# Nanobody substitutions against a DUF3297 family protein

The site poses a problem of mixed chemistry: hydrophobic side chains and strand backbone lie among acidic residues. A binder has to cover the nonpolar surface without stranding the polar groups around it. The target is a DUF3297 family protein from Aquabacterium sp., possibly a single domain of it, and the binder is a 126-residue nanobody. All structures and outcomes here come from prediction, and none is a laboratory measurement.

Target sequence: MSDTPQQAPALPDHLSIDPRSPHFNASVFERDVGIRFNDKERVDVEEYCISEGWIKVAAGKKVDRKGKALLIKLKGKVEVFYK

Starting nanobody: QVQLQESGGGLVAAGGSLRLSCAASGNDLIFPQMGWYRQAPGKERELVASITRSGRTNYADSVKGRFTISRDNAKNTVYLAMASLKPEDTAVYYCAALHGIAVSGGDLPEEDVNYWGQGTQVTVSS

Backbone model:
Amino acid sequence: MSDTPQQAPALPDHLSIDPRSPHFNASVFERDVGIRFNDKERVDVEEYCISEGWIKVAAGKKVDRKGKALLIKLKGKVEVFYK
Amino acid sequence: QVQLQESGGGLVAAGGSLRLSCAASGNDLIFPQMGWYRQAPGKERELVASITRSGRTNYADSVKGRFTISRDNAKNTVYLAMASLKPEDTAVYYCAALHGIAVSGGDLPEEDVNYWGQGTQVTVSS
Repeated sequence: MSDTPQQAPALPDHLSIDPRSPHFNASVFERDVGIRFNDKERVDVEEYCISEGWIKVAAGKKVDRKGKALLIKLKGKVEVFYK
Repeated sequence: QVQLQESGGGLVAAGGSLRLSCAASGNDLIFPQMGWYRQAPGKERELVASITRSGRTNYADSVKGRFTISRDNAKNTVYLAMASLKPEDTAVYYCAALHGIAVSGGDLPEEDVNYWGQGTQVTVSS
């Protein structure tokens, strides 16, 4: 089971869900992505950078006045993978 | 502001079929995961089905083989085709969506849901 099919493009080092970000990449979002932060899987990640070791996540379920989540940056080990 | 709008509910005889739709507006992004919850009178809200943006599905055991979830990413819309309906399927059905880069495992836990629809009533008569 060592040979995983390589049908997906490489996951970028830095990715943001915000389409106005220079780190937005629509082609990555054609597939399902998983993210682990400090060895724990998270589903609340809106931006990550592997090489710099951080994620940006919503602060609970709070939103700004436009309905966007209020974000905080957390530093730590970032792993990303296709599911 | 993101809004989820359900449609397609109603009254149907046992053994019949319905198709629910849920269209999202106010967001240009494809949700990583969408799904349907339901709540019958006197019961807690429960997951019925979920689907990831790549089409991977999960179903509650009580609906497997009878319900089919699907989505149209270009329209940011999720559907629930319900066949072989039973009186036990009577409930308010809620559309649910996850926001972010990652998908949930396969179940879309209620605590992870970012957006909810207002619900549509499905009533299955004997």

Numbering is sequential along each chain and follows no antibody scheme. Every substitution is in the binder and is made on the running best, initially the starting design.

## Trial 1: Leu98 to Ile and Val103 to Ser

This variant is predicted to perform worse against the target than the running best. In CDR3, Leu98 rests against target Val43, which Ile98 hardly reaches. Ser103 keeps the backbone hydrogen bond to target Val33 and adds one to target Lys83, but gives up valine's packing against target Asp32 and Lys83. Either loss of nonpolar contact could be responsible.

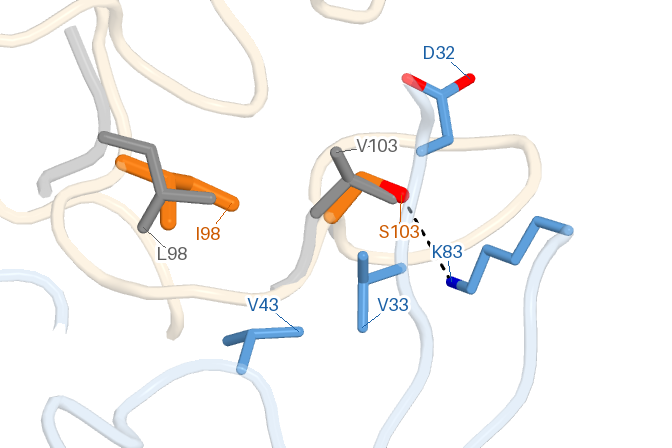
Val103 to Ser and Leu98 to Ile beside target Asp32, Val33, Val43 and Lys83, with old side chains gray, new ones orange and target residues blue. Each close-up shows one of several predicted models, with close polar atoms joined by dashes; the text counts only contacts that most of the models share.

## Trial 2: Ile101 to Met and Asp112 to Tyr

Given these two CDR3 substitutions, the binder is predicted to bind worse. Ile101 sits among target Leu15, Ile17, Phe29, Val33, Ile35 and Tyr48. Methionine keeps most of these neighbors and reaches target Ser16, but loses target Val33 and Glu47. Tyr112 stays against target Val43, and both it and the backbone of binder Gly105 gain hydrogen bonds to target Glu41. A flexible methionine may fit less snugly, though the pairing leaves the cause open.

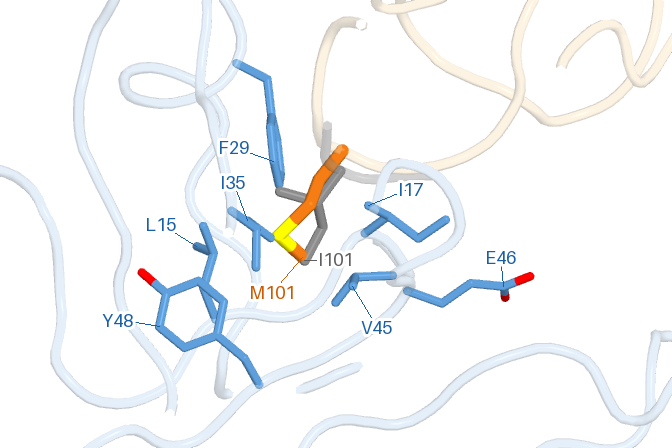
Ile101 to Met among target Leu15, Ile17, Phe29, Ile35, Val45, Glu46 and Tyr48.

## Trial 3: Arg56 to Phe and Val103 to Leu

In the prediction, this mutant looks like a step backward. Arg56 in CDR2 hydrogen bonds to the backbone of target Lys83, while phenylalanine has no side-chain donor and finds no lasting contact. Leu103 keeps all of valine's partners. The lost arginine bond is the visible explanation, but leucine's different shape may also matter.

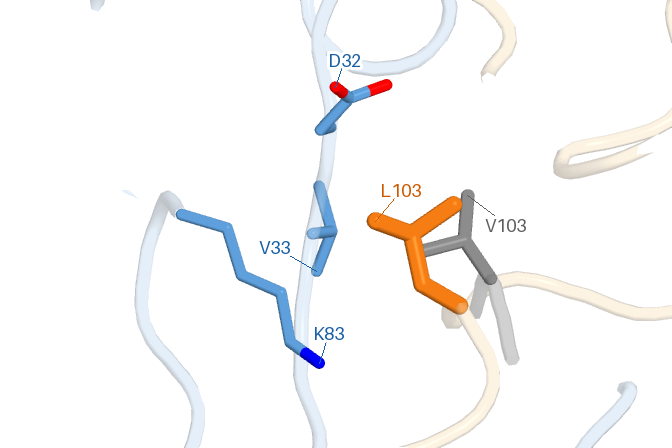
Val103 to Leu beside target Asp32, Val33 and Lys83.

## Trial 4: Ile101 to Glu

Following this substitution, predicted binding is far weaker. Ile101 fills a hydrophobic pocket and pairs its backbone with target Val45, whereas the glutamate variant cannot be placed on the target with confidence. Burying a carboxylate is probably too costly here, especially near target Glu46 and Glu47.

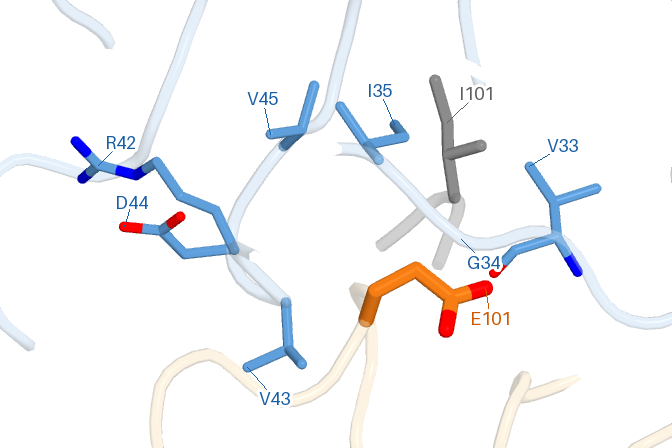
Ile101 to Glu, laid onto the earlier design's pose, with target Val33, Gly34, Ile35 and Arg42 through Val45.

## Trial 5: Ala102 to Val

Compared with the running best, this variant's predicted binding is judged far worse. Ala102 in CDR3 lies against target Gly34 and Ile35. Valine also touches target Val33 and Val43, but neighboring binder Ile101 loses target Ile35. The extra methyl groups probably crowd a tight spot and disturb the loop, so more contact need not mean a better fit.

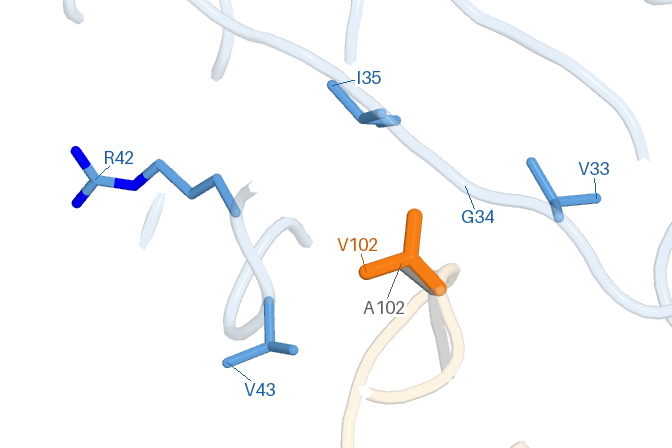
Ala102 to Val beside target Val33, Gly34, Ile35, Arg42 and Val43.

## Trial 6: Arg53 to Tyr

If we introduce this CDR2 substitution, we expect tighter binding. Arg53 packs against target Phe29 and hydrogen bonds to the backbone of target Phe29 and Arg31. Tyrosine keeps only the packing, but CDR1 gains contacts: binder Ile30 meets target Pro19, and binder Pro32 meets target Ile17 and Phe29. An aromatic ring plausibly suits this hydrophobic patch and lets CDR1 settle onto it. Tyr53 is carried forward.

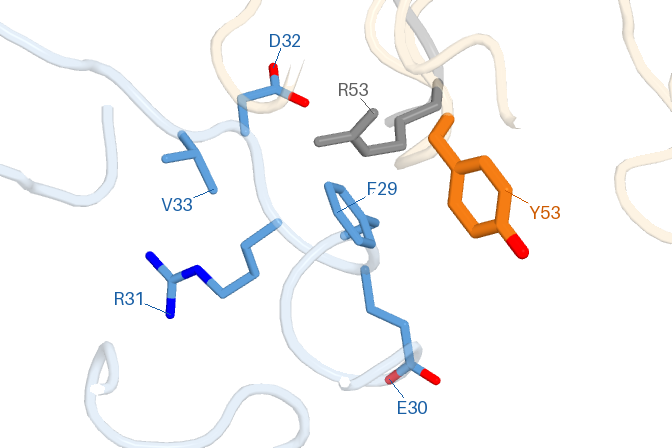
Arg53 to Tyr beside target Phe29, Glu30, Arg31, Asp32 and Val33.

## Trial 7: Gln33 to Ala

This variant is predicted to perform on par with the running best. Neither side chain at this CDR1 position holds a contact with the target, which may explain the indifference. Binder His99 loses its packing against target Glu46 at no evident cost. Gln33 stays.

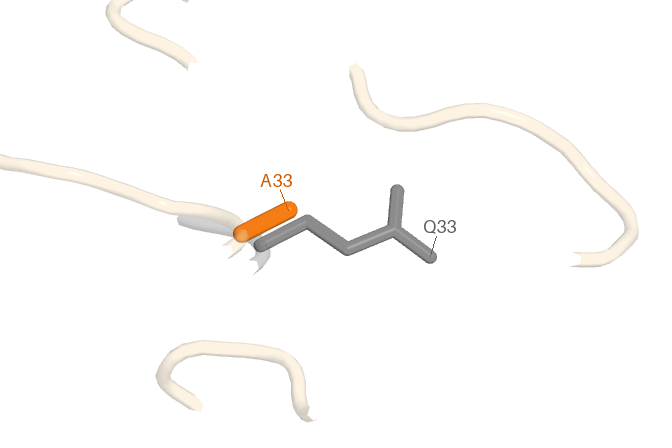
Gln33 to Ala, with no target residue near enough to be drawn.

## Trial 8: Ile30 to Leu and Gly100 to Asp

With this pair, the binder is expected to bind worse. In CDR1, Leu30 keeps target Phe24 but trades target Ile17 and Pro19 for Ala26 and Phe29. In CDR3, Gly100 only grazes the target, while Asp100 presses against target Val43 and Asp44 and brings its charge near target Glu46. Binder Leu98 and His99 also lose packing. Repulsion between acids is a plausible cause, though it is not tested alone.

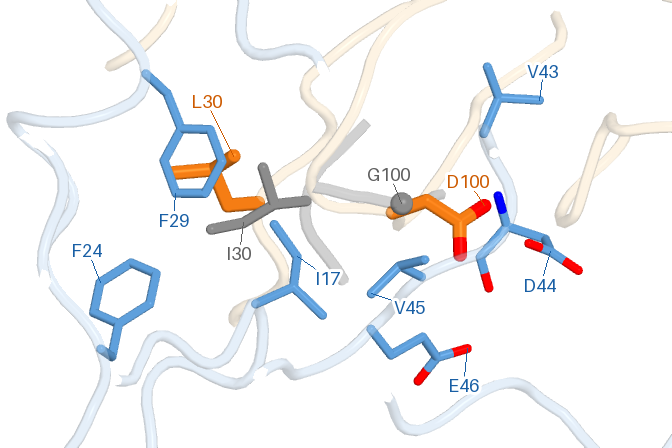
Ile30 to Leu and Gly100 to Asp with target Ile17, Phe24, Phe29 and Val43 through Glu46.

## Trial 9: Leu98 to Ile

On its own, this substitution looks like a setback for predicted binding. Isoleucine again falls almost out of contact with target Val43. Binder Ile30 shifts from target Pro19 to Phe29, while binder Pro32 loses target Phe29 and Ile101 loses target Ser16. Leucine branches farther from the backbone, which seems to give it the necessary reach. This substitution could account for some or all of the decline in trial 1.

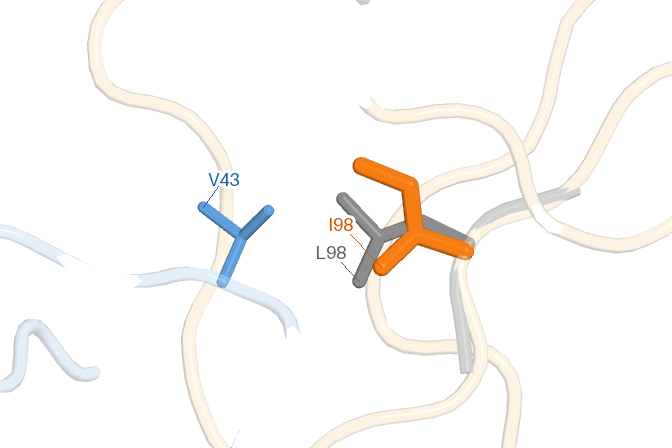
Leu98 to Ile beside target Val43.

## Trial 10: Val103 to Ile

After this substitution, the binder is predicted to bind as strongly as before. Isoleucine preserves the packing against target Asp32 and the backbone hydrogen bonds to target Val33 and Lys83, and adds packing against Lys83. Both side chains are beta-branched, which generally suits an extended backbone. Val103 stays.

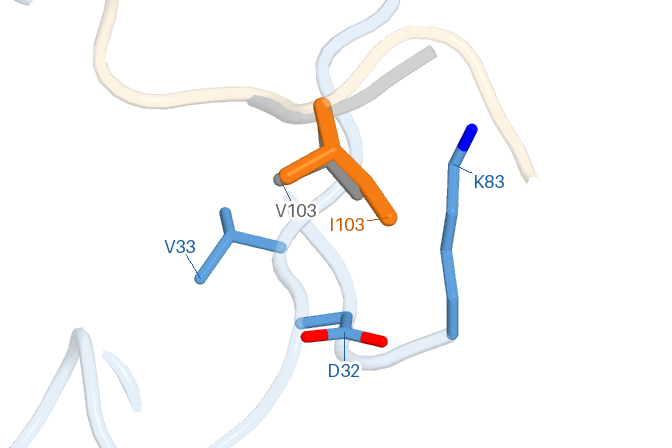
Val103 to Ile beside target Asp32, Val33 and Lys83.

## Trial 11: Ile30 to Phe

Set against the running best, this variant is judged equivalent in predicted binding. The ring keeps target Ile17, Pro19 and Phe24 and adds Phe29, while binder Tyr53 and Ser54 pick up target Glu30. The patch apparently has room for a larger hydrophobe without rewarding it. Ile30 stays.

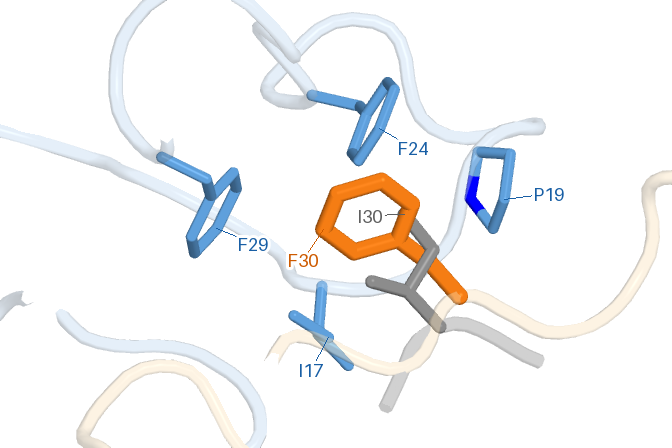
Ile30 to Phe against target Ile17, Pro19, Phe24 and Phe29.

## Trial 12: Ser104 to Tyr

With tyrosine at this CDR3 position, we expect binding to hold steady. Serine just brushes target Val43 and Lys83. Tyrosine packs against target Glu41 and Val43, and its backbone hydrogen bonds to target Lys83. The contacts do not explain why these additions bring no gain. Ser104 stays.

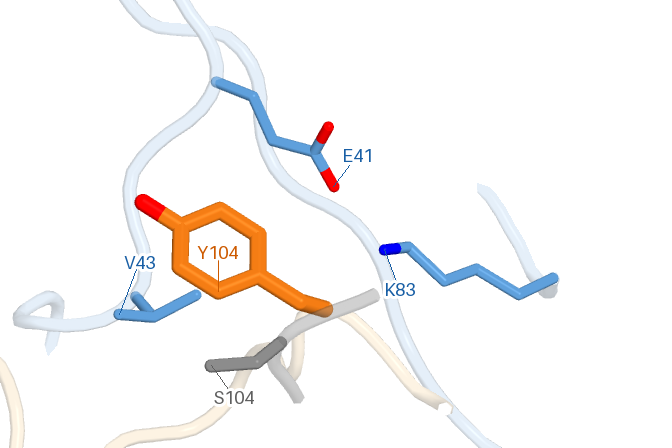
Ser104 to Tyr beside target Glu41, Val43 and Lys83.

## Trial 13: Asp28 to Ser and Leu98 to Val

This variant is predicted to perform worse than the running best. Asp28 in CDR1 forms a salt bridge with target Arg20, whereas neutral serine merely skims target Pro19. The shorter Val98 loses target Val43, and binder Ile101 loses target Ser16. The valine result is consistent with a need for reach at position 98, but the broken salt bridge may contribute too.

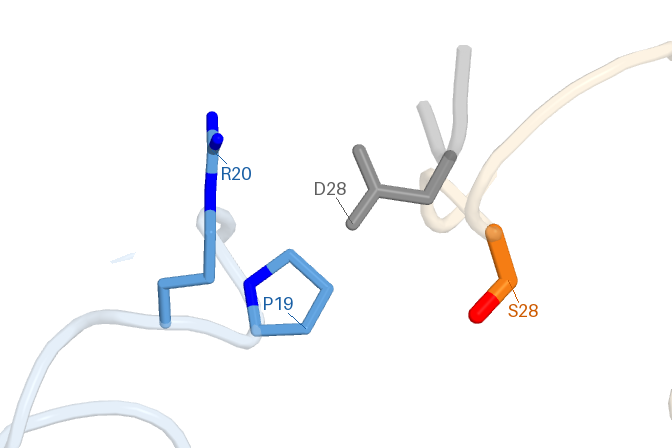
Asp28 to Ser beside target Pro19 and Arg20.

## Trial 14: His99 to Tyr and Pro109 to Arg

Given these two CDR3 substitutions, the binder is predicted to bind better. Tyr99 packs against target Ile17 and Glu46, as histidine does, and position 109 has no persistent target contact before or after. CDR1 rearranges: binder Leu29 gains target Pro19, and binder Ile30 moves from target Ile17 and Pro19 to Ala26 and Phe29. The larger ring may fit better, or arginine may alter the loop or complement the acidic site, but the effects cannot be separated. Both substitutions are carried forward.

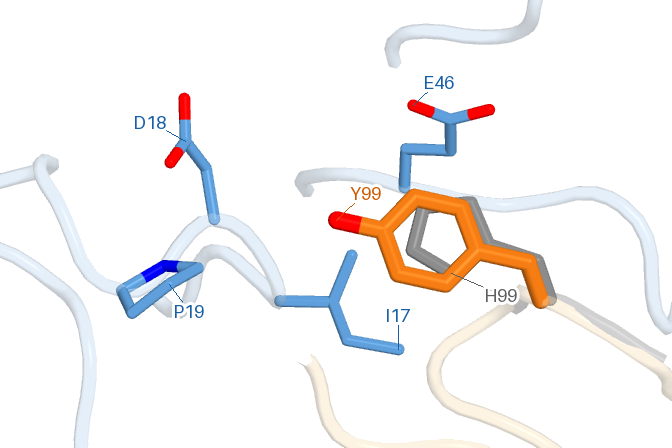
His99 to Tyr beside target Ile17, Asp18, Pro19 and Glu46.

## Trial 15: Ile30 to Leu

In the prediction, this mutant looks like a wash. Leucine touches the same target residues that isoleucine now does: Phe24, Ala26 and Phe29. This tolerance points toward Asp100 as the problem in trial 8, although the background has since changed. Ile30 stays.

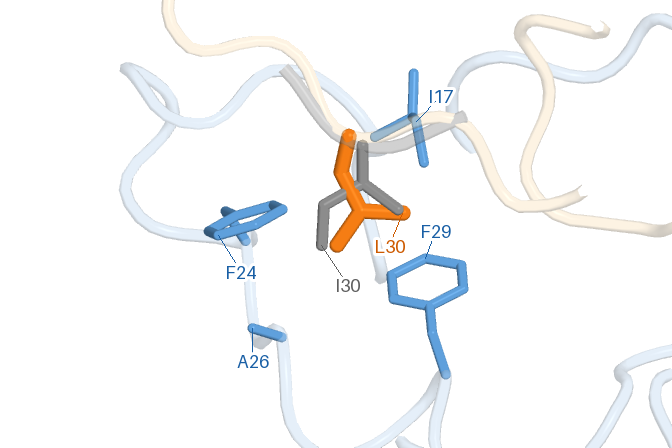
Ile30 to Leu with target Ile17, Phe24, Ala26 and Phe29.

## Trial 16: Ala102 to Val

Following this substitution on the current running best, predicted binding is far weaker. Valine again adds target Val33 and Val43 to alanine's partners, Gly34 and Ile35. This time binder Pro32 loses target Ile17 and Phe29, and binder Ile101 loses target Ser16. A large penalty in two backgrounds supports the inference that space here is tight.

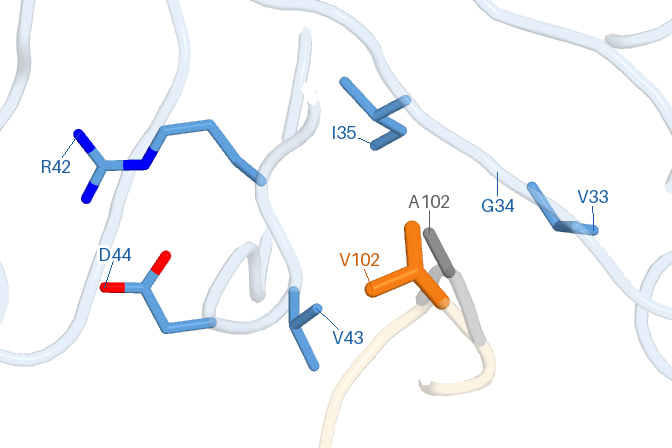
Ala102 to Val beside target Val33, Gly34, Ile35 and Arg42 through Asp44.

## The overall best design

The best design comes from trial 14 and carries Arg53 to Tyr, His99 to Tyr and Pro109 to Arg. It is predicted to bind far better than the starting design, and its interface is modelled with confidence.

Final sequence: QVQLQESGGGLVAAGGSLRLSCAASGNDLIFPQMGWYRQAPGKERELVASITYSGRTNYADSVKGRFTISRDNAKNTVYLAMASLKPEDTAVYYCAALYGIAVSGGDLREEDVNYWGQGTQVTVSS

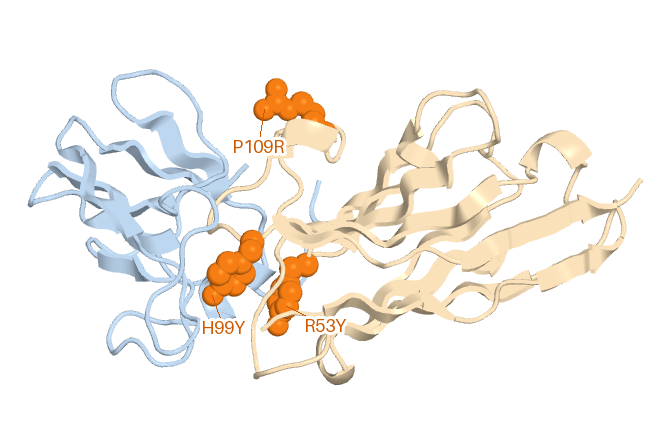
The final complex, with the target pale blue, the binder pale orange and side chains that differ from the start as orange spheres.

## What this target wants from a binder

The predictions favor a closely fitted CDR3: isoleucine at binder position 101 in the hydrophobic pocket, a small alanine at 102 against target Gly34 and Ile35, and valine or isoleucine at 103. Backbone hydrogen bonds from positions 101 and 103 to target Val45 and Val33 flank that fit, and leucine at 98 reaches target Val43.

Around target Phe29, they favor tyrosine at binder position 53 and accept isoleucine, leucine or phenylalanine at 30. Tyr99 and Arg109 are favored as a pair. Binder Thr52, Ser54 and Arg56 supply polar partners for target Asp32 in the final model and seem worth keeping.

The predictions argue most strongly against glutamate at binder position 101 and valine at 102, and also against isoleucine at 98. On evidence from paired substitutions only, it is prudent to avoid an acid at 100, valine at 98, and the loss of Asp28 or Arg56. Extra bulk at 30 or 104 adds contacts but no predicted benefit.